The target was a type II toxin-antitoxin system PemK/MazF family toxin.

Target sequence: MRRGDIVLIADRGGGDYAGKPRPAVIVQSELFPETNSITLCLLTTHMSGAPLLRVAVEPGERSGLRNTSHIQIEKLTTIRRDRVAATIGRISTEESLALNRSLAVFLGFG

Starting minibinder sequence: MSRRERAERAIEILERLLEANPGEEPEFKAAVRRFLEALRRGDEEGMRREFIRILDAYGEREPYLALVMQMAMQ

The two are predicted to dock like this:
Amino acid sequence: MRRGDIVLIADRGGGDYAGKPRPAVIVQSELFPETNSITLCLLTTHMSGAPLLRVAVEPGERSGLRNTSHIQIEKLTTIRRDRVAATIGRISTEESLALNRSLAVFLGFG
Amino acid sequence: MSRRERAERAIEILERLLEANPGEEPEFKAAVRRFLEALRRGDEEGMRREFIRILDAYGEREPYLALVMQMAMQ
């Protein structure tokens, strides 16, 4: 697992184990493979009212996504690595650059 | 942004967060302060150690801080 990977997260929300897997993009640097947890941003197919907090990701074989999705910059979450059920693809170089800029602005570096 | 500028910005962000949260757990604050000390002296091993501690103990509550620390180390 490395930054830019698109993964499916085992979802235990809704009170039980019956939830659907959720897609996410890994945003944690691969320089820290020894952490028990990993930080990622959730993906959504819905455009919210906060477009500056969204980075588009193209569907297809590279991403493993069926529909255009958006990285939710403010939906940072840190989970245990064992909750990552599968790696389904990656973001493109252009999408990675947009992600990097949006995170820097959101975190106060830009 | 240069590596030095990124480190200075990270110090500013983390110090403001420490000042703004007087009710935070002492162990969390101590770990963030040790990370800041390591960052100021360029101690990569110290930064890595405190980052891992904070991520694994507090990352679910503080993912924003985890990414700020990671960006400071890049």
């Amino acid at each position: 697992m490395r930054r830019g990977d698109i993964v499916l997260i085992a979802d235990r929300g809704g009170g039980d184990y019956a939830g659907k897997p959720r897609p996410a993009v890994i945003v944690q640097s691969e320089l820290f493979p020894e952490t028990n947890s990993i930080t990622l941003c959730l993906l959504t197919t819905h455009m919210s009212g906060a477009p500056l907090l969204r980075v588009a990701v193209e569907p297809g074989e590279r991403s493993g996504l069926r529909n255009t999705s958006h990285i939710q910059i403010e939906k940072l979450t840190t989970i245990r690595r064992d909750r990552v059920a599968a790696t389904i693809g990656r973001i493109s170089t252009e999408e990675s650059l947009a992600l990097n800029r949006s995170l820097a602005v959101f975190l106060g570096f830009g | 942004m240069s590596r030095r500028e990124r480190a200075e910005r990270a110090i500013e962000i983390l110090e403001r967060l420490l000042e703004a949260n007087p009710g935070e757990e002492p162990e969390f604050k101590a770990a963030v302060r040790r990370f800041l000390e390591a960052l100021r002296r360029g101690d990569e091993e110290g930064m890595r150690r405190e980052f891992i501690r904070i991520l694994d103990a507090y990352g679910e509550r503080e993912p924003y801080l985890a990414l700020v620390m990671q960006m400071a180390m890049q």

All structures and changes in binding described here were computed, not measured in the lab.

In round 1, Ile52→Val appeared to compromise predicted binding. In the binder's helix 3, Ile52 had rested against target loop residues Glu34 and Thr35. Valine is one carbon smaller and may have covered that loop less well, but the variant could not be placed on the target with confidence, so its contacts offered no explanation. The starting design remained the parent sequence.

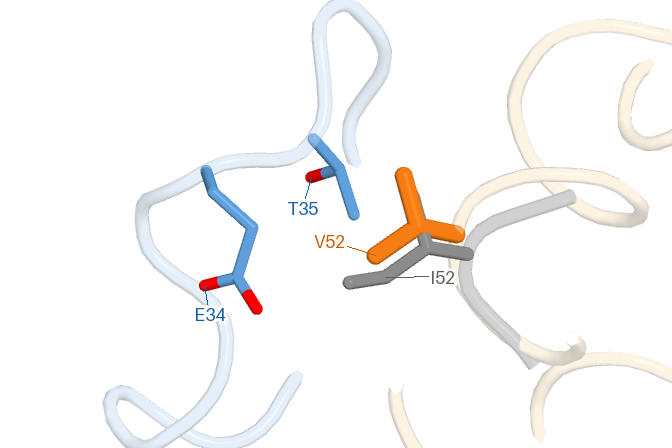
Ile52→Val beside target Glu34 and Thr35, with the old side chain in gray, the new one in orange and target residues in blue. These views use one predicted model apiece and draw its polar contacts as dashes; the text goes by what most predictions agree on, which may be fewer bonds.

In round 2, the Ala57→Glu variant's affinity was estimated to be higher than that of the parent sequence. Neither residue at this helix 3 position kept a stable contact with the target, and the only change elsewhere was that binder Val68 stopped touching target Leu107. The contacts did not explain the gain. Glu57 was carried forward.

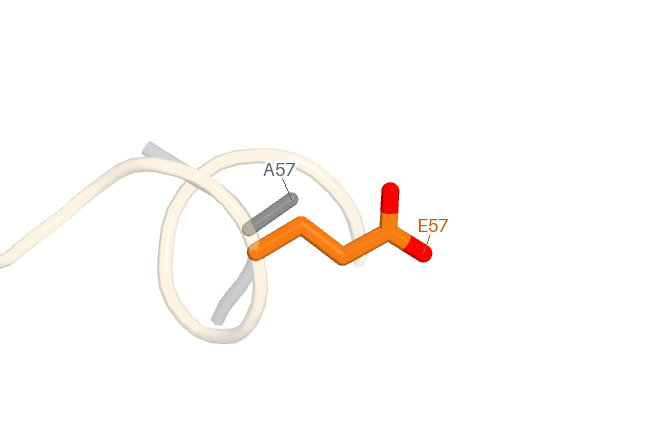
Ala57→Glu, with no target residue near enough to be drawn.

Round 3 assessed Leu17→His, and the binder was predicted to outperform the parent sequence by a wide margin. This helix 1 position had no lasting contact with the target before or after. A more polar side chain may have altered how the binder's own helices sat together, though the interface gave no evidence of that. His17 joined Glu57 in the parent sequence.

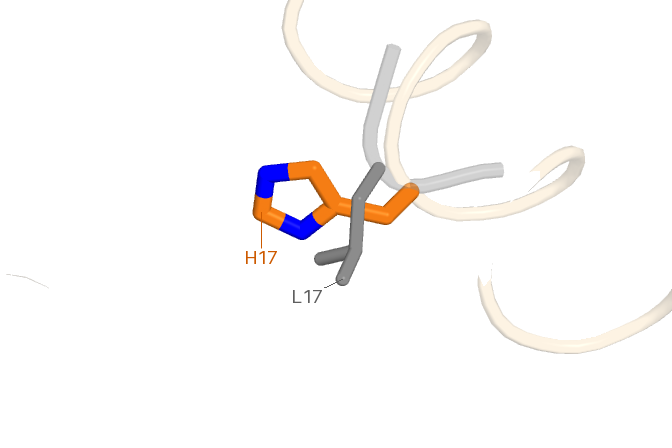
Leu17→His, with no target residue within drawing distance.

As for Ile52→Val, tried again in round 4, the modelled binder ended up binding about as well as before. In this background isoleucine touched only target Glu34, whereas valine touched Glu34 and Thr35, and binder Gln70 also settled against target Ser29. The contrast with round 1 suggested that the cost of a smaller side chain depended on the rest of the binder. Ile52 stayed.

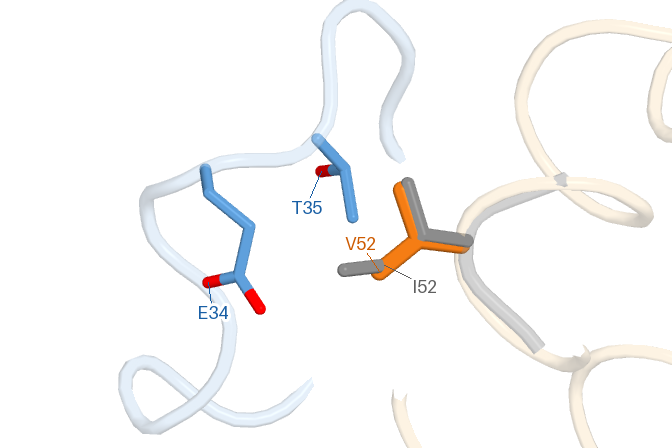
Ile52→Val next to target Glu34 and Thr35.

Introducing Leu55→Lys in round 5 was predicted to lower binding. From helix 3, leucine had lain against target Thr35, Ser37 and Thr78. Lysine kept the Thr35 contact and formed hydrogen bonds to target Gln28, Ser37 and Thr39, but left Thr78. Elsewhere, binder Gln70 gained packing against target Ser29, while binder Pro63 lost target Thr77. Moving a charged group out of water is costly, and the new hydrogen bonds probably did not repay that cost, even among polar neighbours. The replacement was dropped.

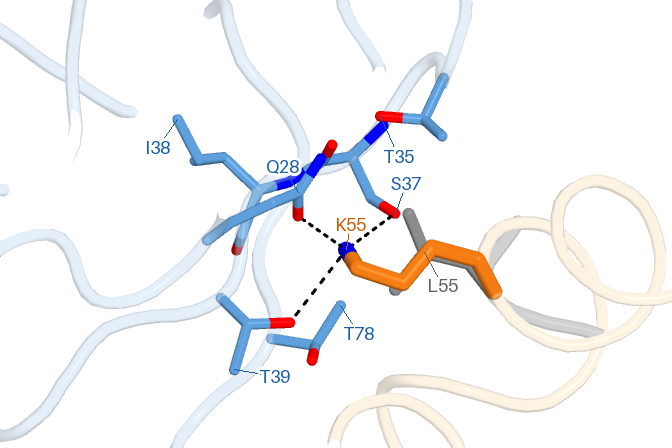
Leu55→Lys among target Gln28, Thr35, Ser37, Ile38, Thr39 and Thr78.

In round 6, Leu67→Met appeared to boost computed binding. Leucine, in helix 4, had occupied a hydrophobic patch formed by target Val27, Leu76, Leu103 and Leu107. Methionine gave up Leu103, kept the others and reached target Thr39. Its unbranched, flexible chain may have followed the patch more closely while staying nonpolar. Binder Gln70 again gained target Ser29 and binder Pro63 again lost target Thr77, but these shifts had also accompanied the decline in round 5 and were unlikely to be the cause. Met67 entered the parent sequence.

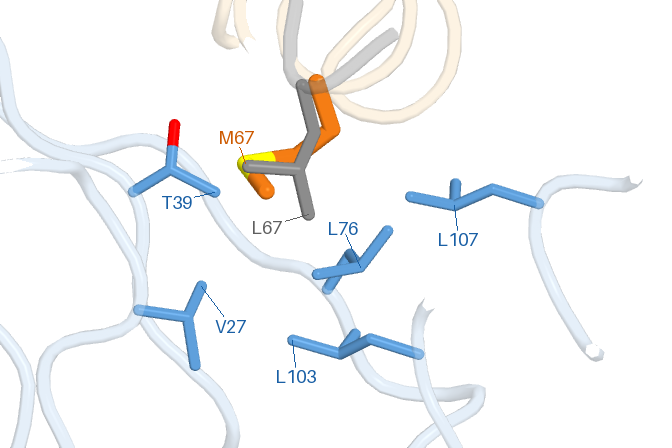
Leu67→Met with target Val27, Thr39, Leu76, Leu103 and Leu107.

The Val68→Tyr variant of round 7 had an estimated affinity far below that of the parent sequence. Valine, in helix 4, had touched target Phe109, and tyrosine reached target Leu107 as well. However, binder Tyr64 lost both its packing against Leu107 and its hydrogen bond to that residue's backbone, turning instead to target Leu76, Phe106 and the Glu74 backbone. Binder Arg9 also stopped packing against target Gly108. The large ring seemed to have won its contact by displacing a well-placed neighbour. Val68 was retained.

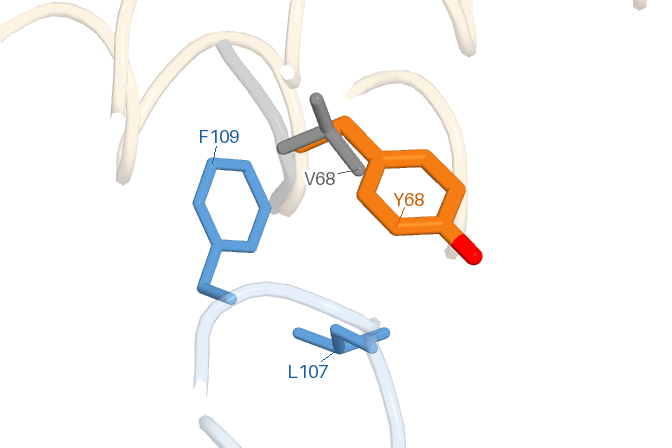
Val68→Tyr beside target Leu107 and Phe109.

Round 8 assessed Pro63→Leu, and the modelled binder greatly underperformed the parent sequence. Proline, in helix 4, had sat against target Leu76, and leucine extended to target Thr39 and Thr77 too. Meanwhile, binder Leu55 came away from target Ser37 and Thr78, and binder Arg9 lost its packing against target Gly108. The longer side chain may have propped the surfaces apart, or the helix may have needed proline's rigid backbone. Pro63 stayed.

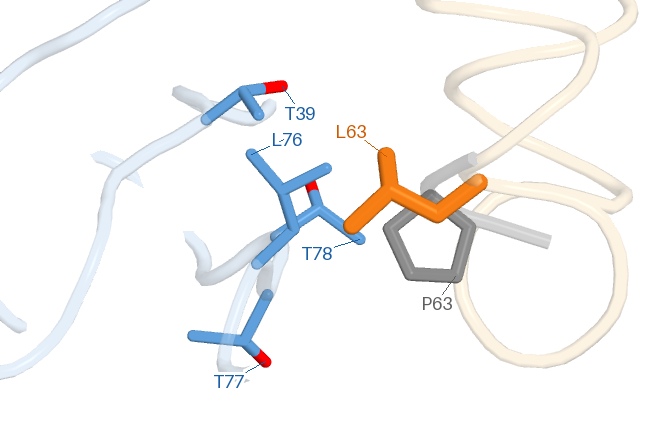
Pro63→Leu with target Thr39, Leu76, Thr77 and Thr78.

As for Asp56→His in round 9, the binder ended up with much worse predicted binding. Aspartate, in helix 3, had nestled against target Thr35 and Asn36 and hydrogen-bonded to the backbone of Asn36 and Ser37. A small carboxylate is well suited to the exposed backbone NH groups of a loop, and a bulkier, mostly neutral ring probably could not take its place. No reliable bound arrangement emerged for the variant, so that reading could not be checked. Asp56 was kept.

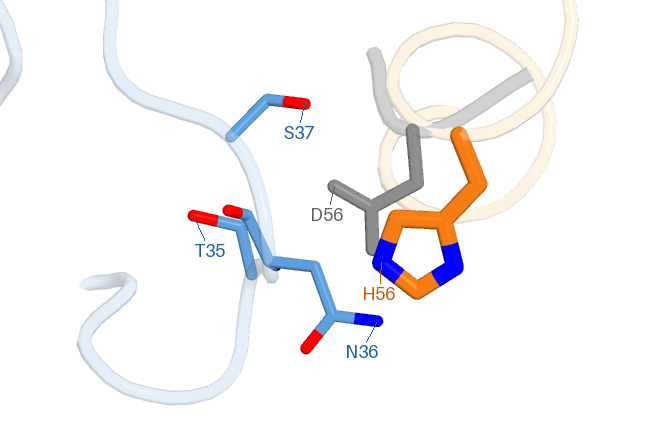
Asp56→His next to target Thr35, Asn36 and Ser37.

Introducing Met73→Phe in round 10 was expected to leave binding intact. Both side chains reached from helix 4 to target Phe32, and no other contact changed. Nonpolar contact appeared sufficient there, with no added benefit from pairing aromatic rings. The parent sequence kept Met73.

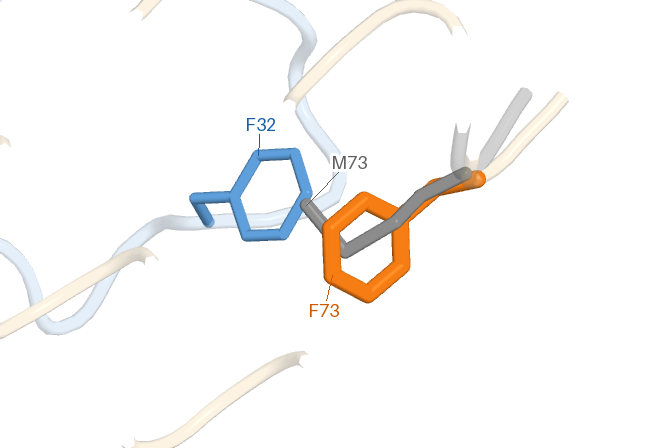
Met73→Phe beside target Phe32.

In round 11, Ile52→Val appeared neutral for predicted binding. With Met67 now present, isoleucine and valine both lay against target Glu34 and Thr35. As in round 4, the extra carbon seemed dispensable in a binder carrying Glu57 and His17. The parent sequence was unchanged.

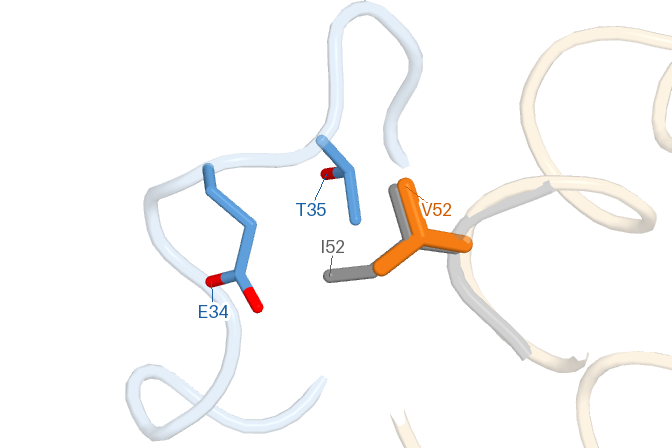
Ile52→Val alongside target Glu34 and Thr35.

The Phe51→Val variant's affinity, in round 12, was estimated to be close to that of the parent sequence. The smaller residue still touched target Phe32 from helix 3, and binder Ile52 now joined it. Binder Leu55 and Asp56 gained hydrogen bonds to target Ser37, while Leu55 lost its packing against target Ser37 and Thr78, and binder Gln70 lost target Gln28. These gains and losses may have roughly cancelled. Phe51 stayed.

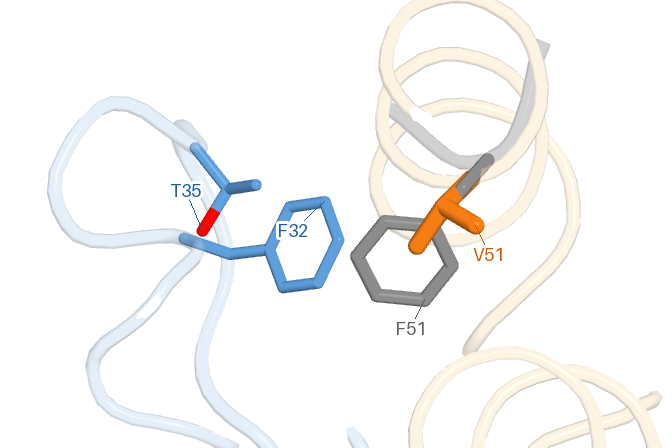
Phe51→Val with target Phe32 and Thr35.

Round 13 assessed Met71→Tyr, and the binder was predicted to perform like the parent sequence. Methionine, in helix 4, had covered target Ala104, Leu107 and Phe109. Tyrosine kept these and added target Leu103 without disturbing other contacts. This position seemed to have room for a ring, unlike position 68, but the added contact brought no evident advantage. The replacement was not adopted.

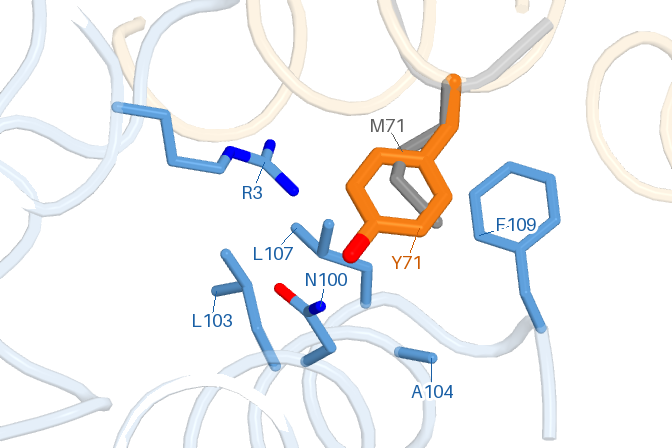
Met71→Tyr among target Arg3, Asn100, Leu103, Ala104, Leu107 and Phe109.

As for Ala10→Trp in round 14, the modelled binder ended up binding far worse. Alanine, in helix 1, had sat against target Phe109. Tryptophan touched both Phe109 and Leu107, but binder Ile13 and Val68 lost Phe109, and binder Arg9 no longer packed against target Gly108. New contacts from binder Pro63 to target Thr77 and from binder Tyr64 to target Phe106 did not compensate. The indole probably crowded the hollow that had held Phe109. Ala10 was retained.

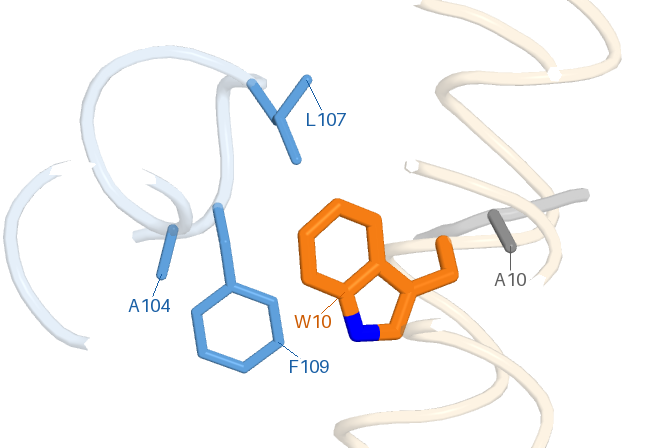
Ala10→Trp beside target Ala104, Leu107 and Phe109.

Introducing Tyr64→His in round 15 left computed binding about the same. Tyrosine, in helix 4, had leaned on target Leu107 and hydrogen-bonded to its backbone. Histidine only grazed target Leu76 and Leu107, while binder Pro63 regained target Thr77. This tolerance suggested that the loss of Tyr64's contacts could not alone explain the large decline in round 7. Tyr64 stayed.

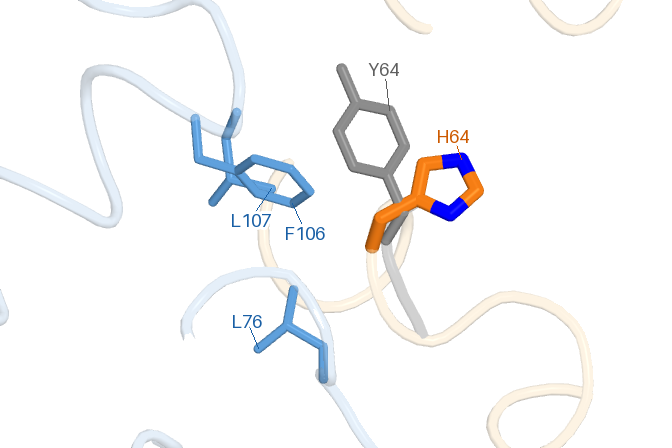
Tyr64→His with target Leu76, Phe106 and Leu107.

In round 16, Ala10→Arg appeared to compromise predicted binding. Arginine made only glancing contact with target Phe109, against which alanine had packed. Binder Met1 and Arg6 lost Phe109, and binder Arg9 lost its packing against target Gly108. Binder His17 now touched target Leu107 and hydrogen-bonded to its backbone, and binder Tyr64 bonded to the target Glu74 backbone, without making up the difference. Since an aromatic and a charged residue had both disrupted this site, size was the likely common cause. The replacement was dropped.

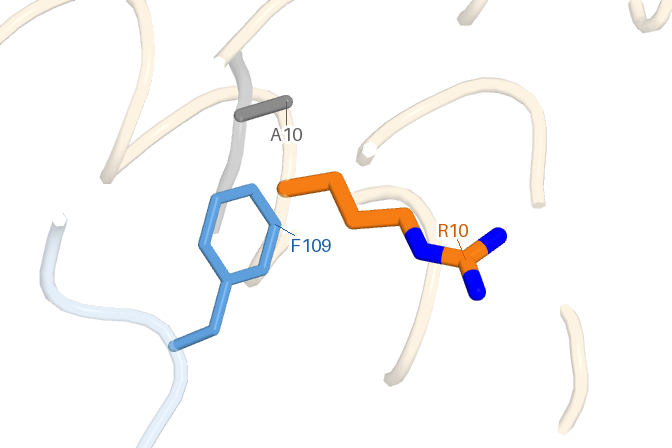
Ala10→Arg next to target Phe109.

The best design overall carried Ala57→Glu + Leu17→His + Leu67→Met. Its interface was modelled with confidence, and it was predicted to bind far better than the starting design.

Final sequence: MSRRERAERAIEILERHLEANPGEEPEFKAAVRRFLEALRRGDEEGMRREFIRILDEYGEREPYLAMVMQMAMQ

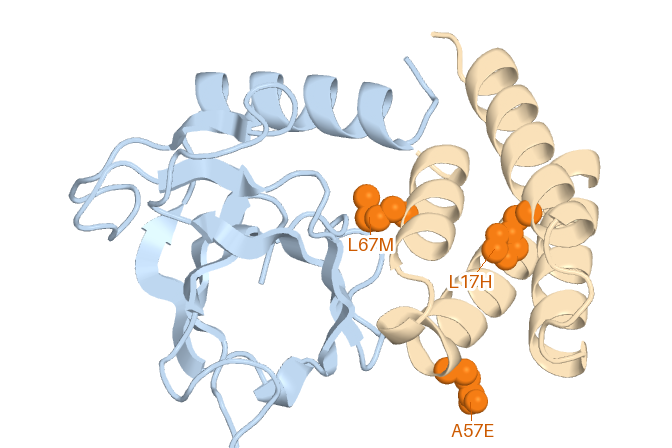
The whole final complex, with the target in pale blue, the binder in pale orange and the side chains of His17, Glu57 and Met67 as orange spheres.

Taken together, the predictions favored a binder that enclosed target Phe109, using Met1, Arg6, Arg9, Ala10 and Ile13 along with Val68 and Met71 from helix 4. Small side chains were preferred at binder positions 10 and 68, whereas position 71 accepted methionine or tyrosine. On the target patch around Val27, Leu76 and Leu107, flexible, nonpolar methionine was favored at binder position 67 and compact proline at 63, while 64 accepted tyrosine or histidine.

Along the target stretch from Leu31 to Ser37, the predictions favored aspartate at binder position 56 for backbone hydrogen bonds and uncharged leucine at 55. Binder Arg48 formed a salt bridge with target Glu34 but was never varied. Binder positions 51, 52 and 73 tolerated the other nonpolar residues tried, although valine at 52 did so only in the improved backgrounds. His17 and Glu57 were favored despite having no stable target contact, so positions outside the interface also deserved attention. The predictions argued against bulk at binder positions 10, 63 and 68, lysine at 55 and histidine at 56, and against judging a replacement by its own new contacts without checking what its neighbours lost.